Designing a nanobody against a bacterial HicB-like antitoxin

The target is a bacterial protein containing a HicB-like antitoxin domain.

Target sequence: MSDYQFTVVIEPDEEGFHAYVPALPGCHTFGATVEEARTNIIEAMELHIESMKEDGESVPVEREPVFITRLSVPLAV

Starting nanobody, numbered sequentially along the chain: EVQLVESGGGLVQPGGSLTLSCAASGFTVSDYDMAWYRQAPGKKRELVAYIYISGKTRYMKSVKGRFTISRDNAKNSVYLQMNSLRAEDTAVYYCAAWDEVRKKLYWGQGTLVTVSS

This is the structural model for those sequences.
């Protein structure tokens, strides 16, 4: 199996963290911690890509990286 | 209002079978990826099975071949058929819906499954 690279988004959820893959609609999972969500989304991607190949679908290629950052905004308390 | 209501939990012997139901209201189950998660006492909540909008299913390795997720669009419900139950399957089972547009999980209240002699 060829290596694929995809952007993964991991966000807080009420019960932990959800993870999803923007380039693979329907590829998502959950973990109680970021590390668990990270491990779980790798497995979900593997299964998702295998399913796409079985259906004869092209697996997307991310051509440009997605940049995400955090910025501080000073606010008076 | 979006609601997911799980039912069908109970006490069952090892090797036994149980069917969980998840009745949805406020949305149509065929428009969402639906899933079952479970959480044992003191353990993480873990994915058990998915059924995608397309109807394709996926299972965690430890339940594959023993559990079957299914969907009945006419009843707006999702089911988990659990066979060959083991003590390690003891957990609260949660129905979940994934909103692809909002990137949000919706959860039910859970139903307890106890596998014990």
């Amino acid at each position: 199996m060829s290596d694929y690279q995809f952007t993964v988004v991991i966000e807080p959820d009420e019960e932990g963290f959800h993870a999803y893959v923007p380039a693979l609609p329907g590829c998502h999972t959950f973990g109680a911690t970021v590390e668990e969500a990270r491990t779980n989304i790798i497995e979900a991607m593997e299964l998702h890509i295998e399913s796409m190949k079985e259906d004869g679908e092209s697996v997307p290629v991310e051509r440009e990286p997605v940049f995400i950052t955090r910025l501080s905004v000073p606010l008076a308390v | 209002e979006v609601q997911l209501v799980e039912s069908g939990g109970g006490l069952v012997q090892p090797g036994g079978s149980l069917t969980l139901s998840c009745a949805a209201s406020g949305f149509t189950v065929s428009d969402y990826d639906m899933a079952w998660y479970r959480q044992a006492p003191g353990k993480k909540r873990e994915l058990v099975a998915y059924i995608y909008i397309s109807g394709k299913t996926r299972y965690m390795k430890s339940v594959k071949g023993r559990f079957t997720i299914s969907r009945d669009n006419a009843k707006n419900s999702v089911y988990l058929q659990m066979n060959s139950l083991r003590a390690e399957d003891t957990a609260v089972y949660y129905c979940a819906a994934w909103d692809e547009v909002r990137k949000k999980l919706y959860w039910g209240q859970g139903t307890l499954v106890t596998v014990s002699s």

Every structure and effect on binding here is a computed prediction, presumably a sensible guess, but never measured.

Trial 1. The starting nanobody has no reliable placement on the target, so its contacts are unknown. What does Y52H, in its CDR2 loop, do?

Result: The ranking is about the same, and the placement stays uncertain. The start remains the working design.

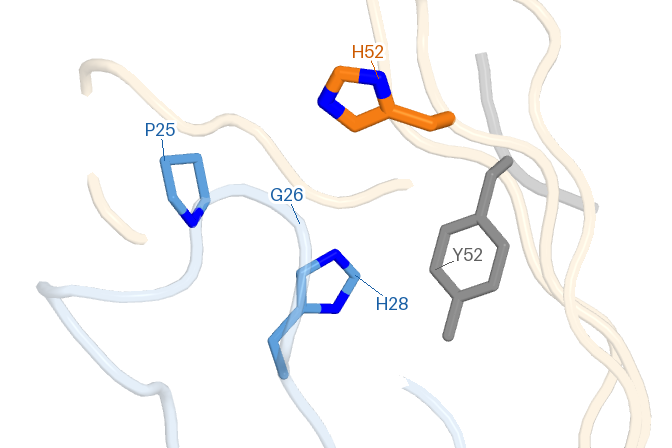
Y52H near target P25, G26 and H28, with the old side chain gray, the new one orange and target residues blue. Dashes in these pictures mark polar contacts in a single prediction; the description keeps to bonds found in a majority of the models.

Trial 2. What about K56H+W98H+K103S, spanning CDR2 and CDR3?

Result: It scores below the start. With neither design reliably placed, contacts cannot say why.

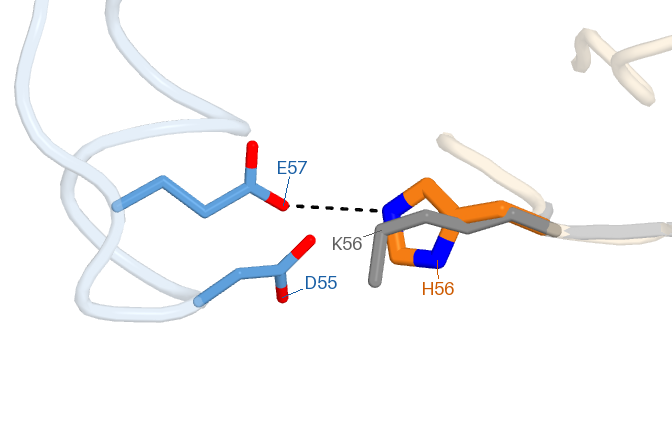
K56H near target D55 and E57, with the old binder overlaid on the new pose.

Trial 3. How does W98T+L105R, which makes two hydrophobic CDR3 residues polar, fare?

Result: It ranks lower, again without a dependable pose to interpret.

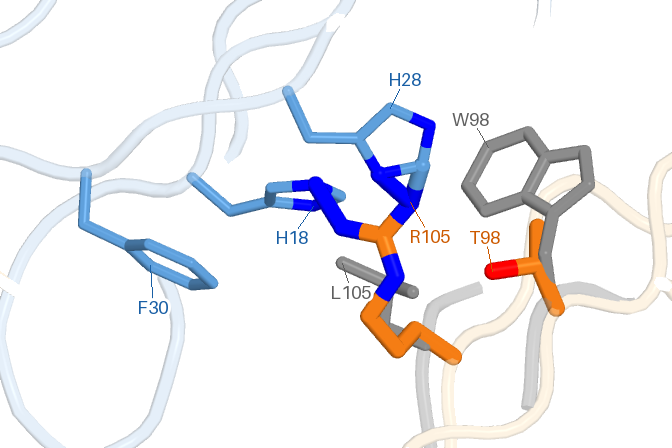
W98T+L105R near target H18, H28 and F30, with the old binder overlaid on the new pose.

Trial 4. What follows from E100D+K104R, which preserves both CDR3 charges?

Result: Roughly a tie, so the start stays. R104 forms a salt bridge with target E14, while D100 finds no consistent partner.

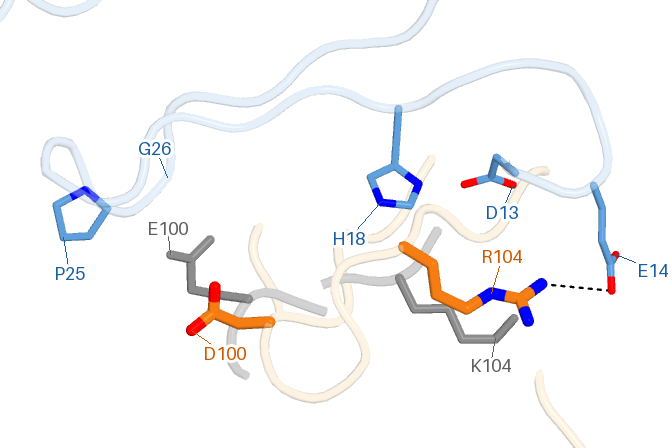
E100D+K104R near target E14, P25 and G26.

Trial 5. What happens when D33F trades an acid in CDR1 for an aromatic ring?

Result: A predicted gain, and this becomes the working design. The nanobody now has a defined pose, with F33 against target P25 and G26. This uncharged stretch of loop probably suits a flat ring better than a carboxylate.

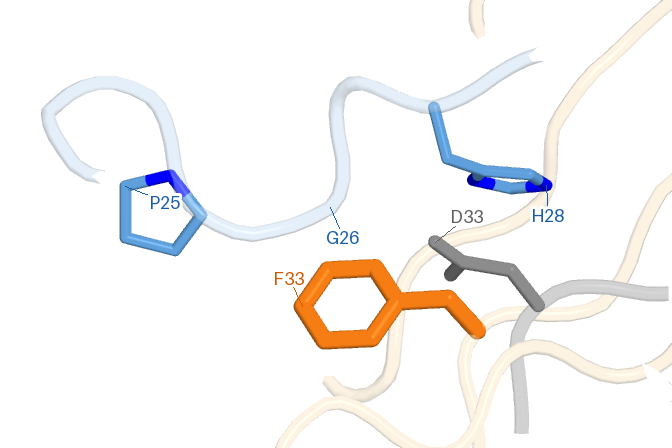
D33F near target P25, G26 and H28.

Trial 6. Binder R58 lies against target L47 and S51, on a helix, and hydrogen-bonds to S51. What does R58H do?

Result: It ranks worse, and the pose becomes uncertain. Histidine may be too short to replace arginine's hydrogen bond and too polar to compensate through packing.

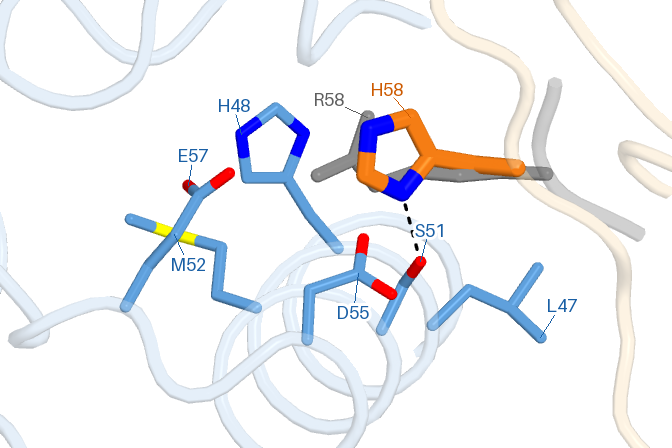
R58H near target L47, H48 and S51.

Trial 7. F33 covers target P25 and G26, while binder Y52 touches and hydrogen-bonds to target H48. Where does F33R+Y52F land?

Result: Far below the working design, with no trustworthy pose. Returning a charge to position 33 is a plausible cause, though Y52 loses its hydroxyl at the same time.

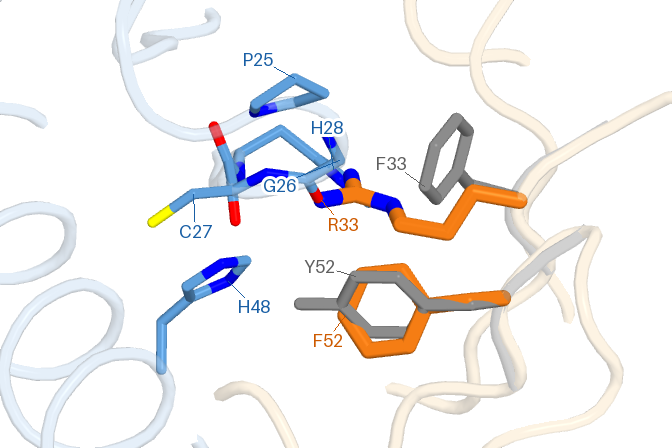
F33R+Y52F near target P25, G26 and H48, with the variant overlaid on the earlier pose.

Trial 8. Binder L105 rests on the target's strand residues H18 and H28. What comes of L105S?

Result: Predicted affinity is lower, and the placement is unclear. Small, polar serine probably cannot cover those rings as leucine does.

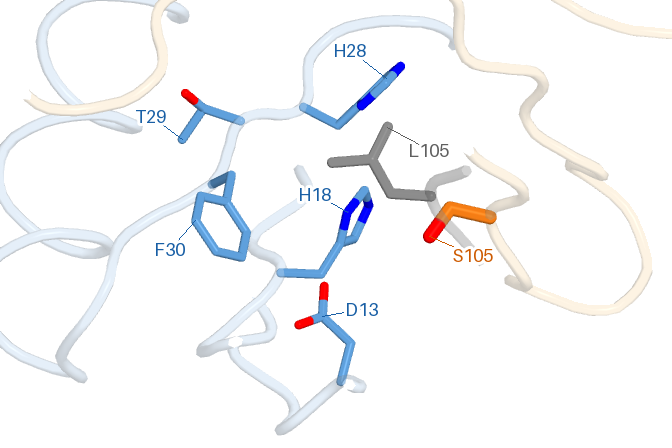
L105S near target H18, H28 and F30.

Trial 9. Y52 meets target H48, K56 forms a salt bridge with target D55, and K103 touches target Y20 and makes a backbone hydrogen bond to target H18. How does Y52W+K56V+K103S compare?

Result: A large predicted loss, without a settled pose. Removing the salt bridge may contribute, but the three edits cannot be separated.

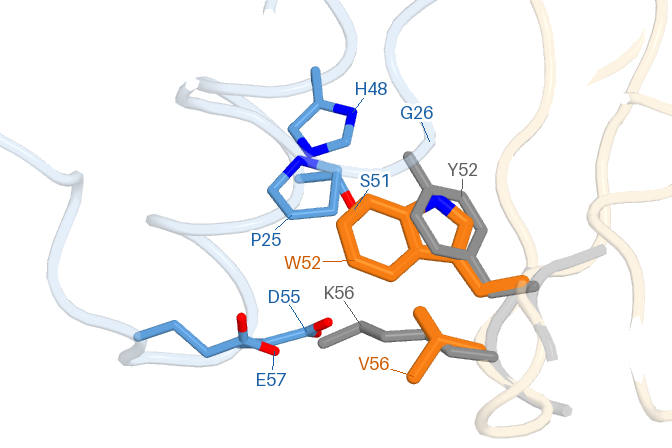
Y52W+K56V near target H48, S51 and D55.

Trial 10. With F33 on target P25 and G26, and R58 on target L47 and S51, what does F33D+R58Y bring?

Result: It ranks lower and cannot be placed reliably. Undoing the edit from trial 5 could explain this, leaving the effect of Y58 unknown.

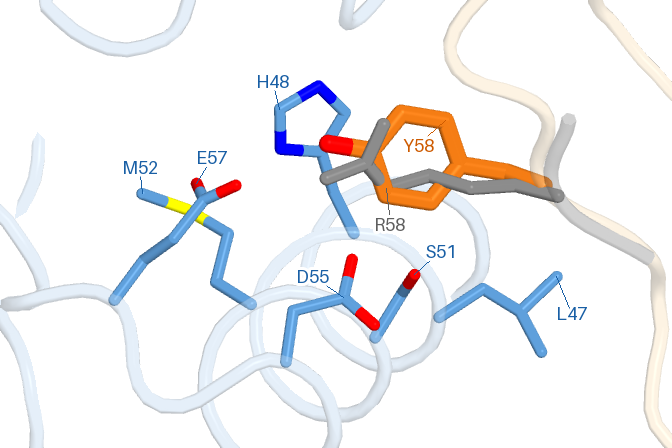
R58Y near target L47, H48 and S51.

Trial 11. Binder W98 sits against target H18, Y20 and H28, and F33 against the target's P25 loop. What about F33S+W98Y?

Result: It scores below the working design, with an uncertain pose. Both side chains shrink, so lost packing is a likely reason.

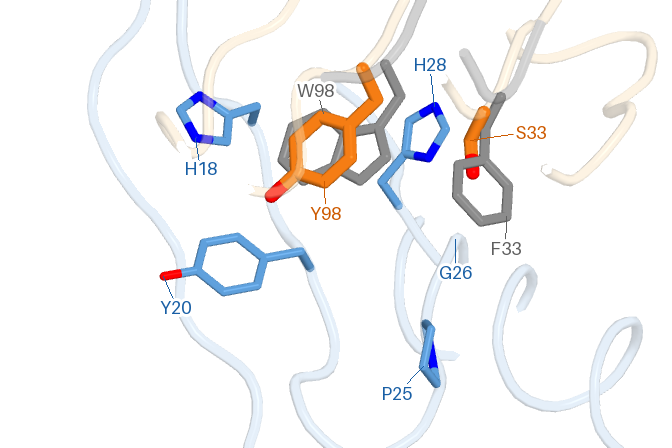
F33S+W98Y near target H18, Y20, P25, G26 and H28.

Trial 12. Binder I53 and S54 have no lasting target contacts, while R58 touches target L47 and bonds to target S51. How does I53T+S54D+R58L fare?

Result: It ranks higher, and all three edits join the working design. L58 nestles against target L47, H48 and S51, and binder Y50 gains contact with target H48. T53 and D54 still lack steady partners, so hydrophobic packing by leucine is the likeliest explanation, although it is not tested alone.

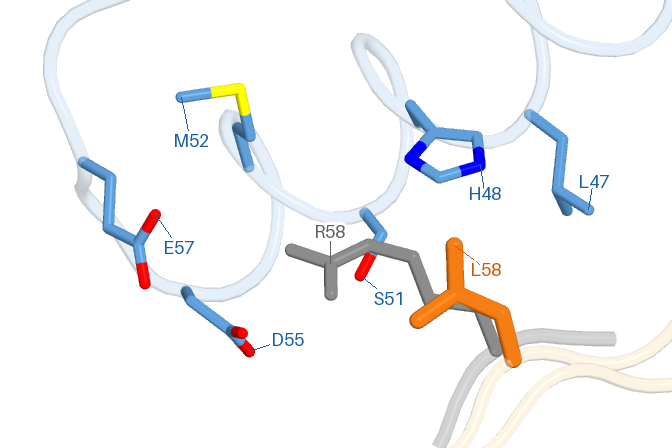
R58L near target L47, H48 and S51.

Trial 13. K56 now hydrogen-bonds to target S51 and pairs with target D55. What does reversing its charge with K56D do?

Result: A predicted loss. D56 sits close to target D55 and E57, so repulsion probably replaces attraction.

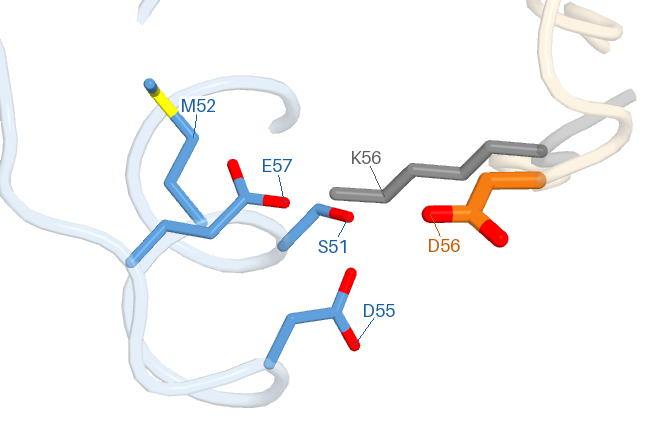
K56D near target S51, D55 and E57.

Trial 14. Y52 hydrogen-bonds to target H48, while K103 has its backbone bond to target H18 and leans on target Y20. Where does Y52L+K103P land?

Result: It scores above the working design and replaces it. L52 only grazes target H48, while P103 lies against target H18 and Y20. K104 gains a salt bridge to target D13, and L105 exchanges target H18 for target F30 and a backbone hydrogen bond to D13. Proline may stiffen CDR3 in a suitable shape, but either edit could contribute.

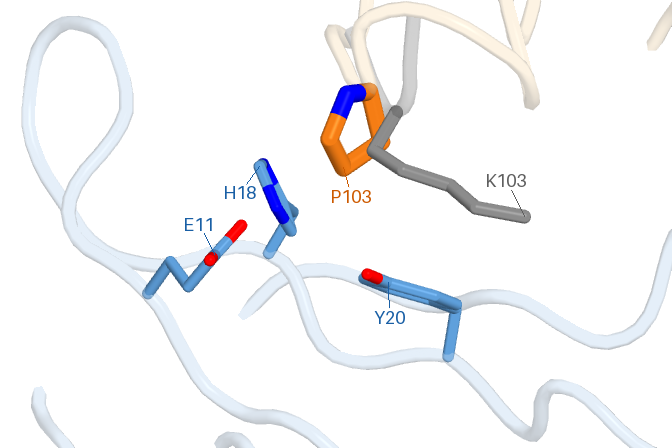
K103P near target E11, H18 and Y20.

Trial 15. L58 contacts target L47 and H48, while binder E100 touches target P25 and hydrogen-bonds to the backbone of target G26. What follows from L58R+E100D?

Result: It ranks far worse, although R58 bonds to target S51 and forms salt bridges with target D55 and E57. Position 58 leaves target L47, the shorter D100 merely brushes the loop, and binder Y50 loses its hold on target H28. Added salt bridges apparently cannot offset the disturbed fit, whichever edit is responsible.

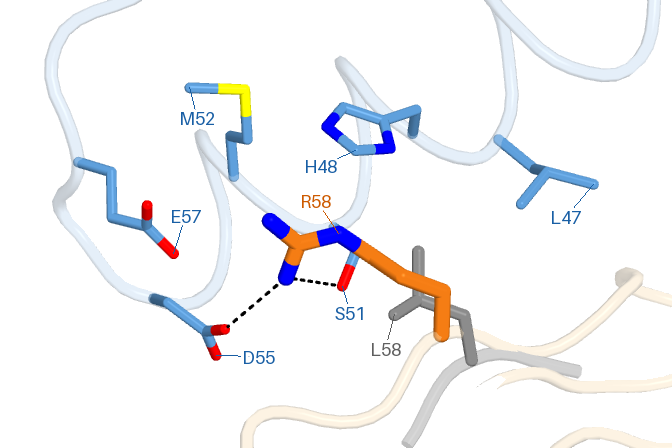
L58R near target L47, S51, D55 and E57.

Trial 16. In the working design, K56 bonds to target S51 and pairs with both target D55 and E57. What does K56L do?

Result: Predicted affinity is far lower, and no reliable pose remains. Leucine offers neither charge nor side-chain hydrogen bonds. Together with K56D, this suggests that the acidic patch favors a positive partner.

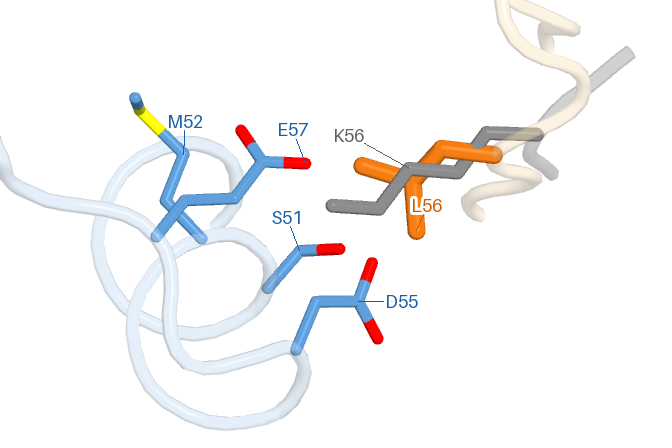
K56L near target S51, D55 and E57.

Trial 17. W98 covers target H18, Y20 and H28, and E100 reaches target P25 and G26. How does W98F+E100T compare?

Result: It scores far below the working design. F98 keeps the same three partners, but T100 has no steady contact, and K104 loses its bridge to target D13. As in trial 15, glutamate's reach may matter, though the smaller ring could also be costly.

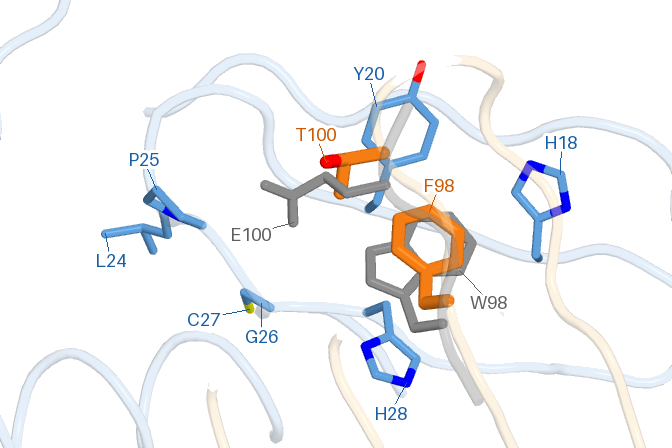
W98F+E100T near target H18, Y20, P25, G26 and H28.

Trial 18. F33 rests on target P25 and G26. What happens when F33Y adds a hydroxyl?

Result: The ranking is essentially unchanged, and F33 stays. Y33 makes the same contacts, suggesting that the ring is what counts. Binder K64 gains a salt bridge to target E54, without evident net benefit.

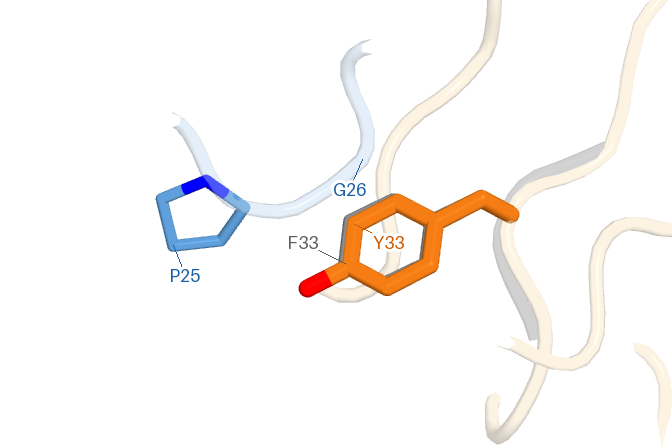
F33Y near target P25 and G26.

Trial 19. Y50 touches target H28, L47 and H48 and bonds to the H28 backbone. L58 meets target L47 and H48, and binder Y59 just skims L47. What comes of Y50A+L58T+Y59V?

Result: A large predicted loss, with the placement in doubt. Stripping packing from the target helix is a likely cause, though no single edit can be blamed.

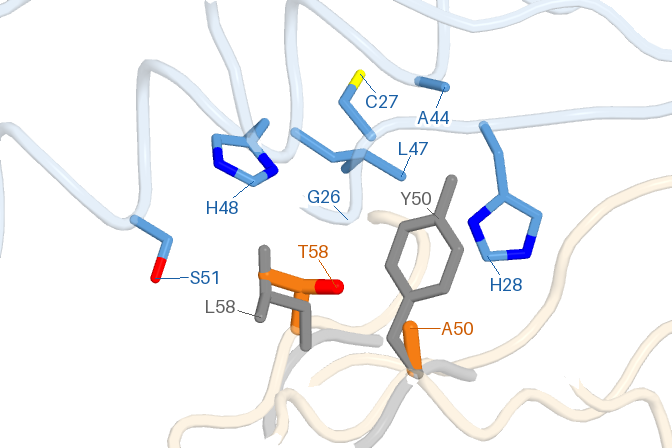
Y50A+L58T near target H28, L47 and H48.

The best design overall is the one from trial 14, carrying D33F+Y52L+I53T+S54D+R58L+K103P. It ranks far better than the start, and its interface is predicted with confidence.

Final sequence: EVQLVESGGGLVQPGGSLTLSCAASGFTVSDYFMAWYRQAPGKKRELVAYILTDGKTLYMKSVKGRFTISRDNAKNSVYLQMNSLRAEDTAVYYCAAWDEVRPKLYWGQGTLVTVSS

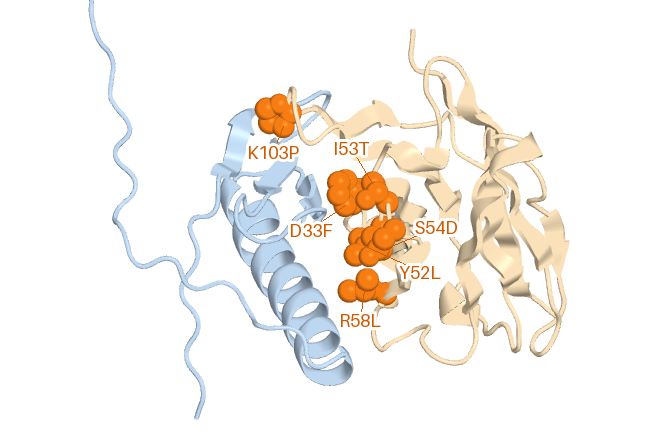
The final complex, with the target pale blue, the binder pale orange and side chains that differ from the start as orange spheres.

What, then, does this target want from a binder? At the target's P25 and G26 loop, the predictions favor phenylalanine or tyrosine at binder position 33, and probably a full-length glutamate at 100. Along the target helix, they favor Y50 and L58 against target L47 and H48, with a positive K56 facing target D55 and E57.

Over the target's strand rings H18, Y20, H28 and F30, they favor the hydrophobic W98, P103 and L105, with K104 beside target D13. The binder's framework adds contacts that no trial edits: Y37 to target H28, R45 and W107 to target F30, K44 to target E36 and N40, and M60 to target E43.

The predictions argue against a charge at 33, an acidic or nonpolar residue at 56, histidine at 58 and serine at 105. They also discourage smaller side chains at 50, 98 and 100, although that advice, like the preference for L58 and P103, rests on combined edits.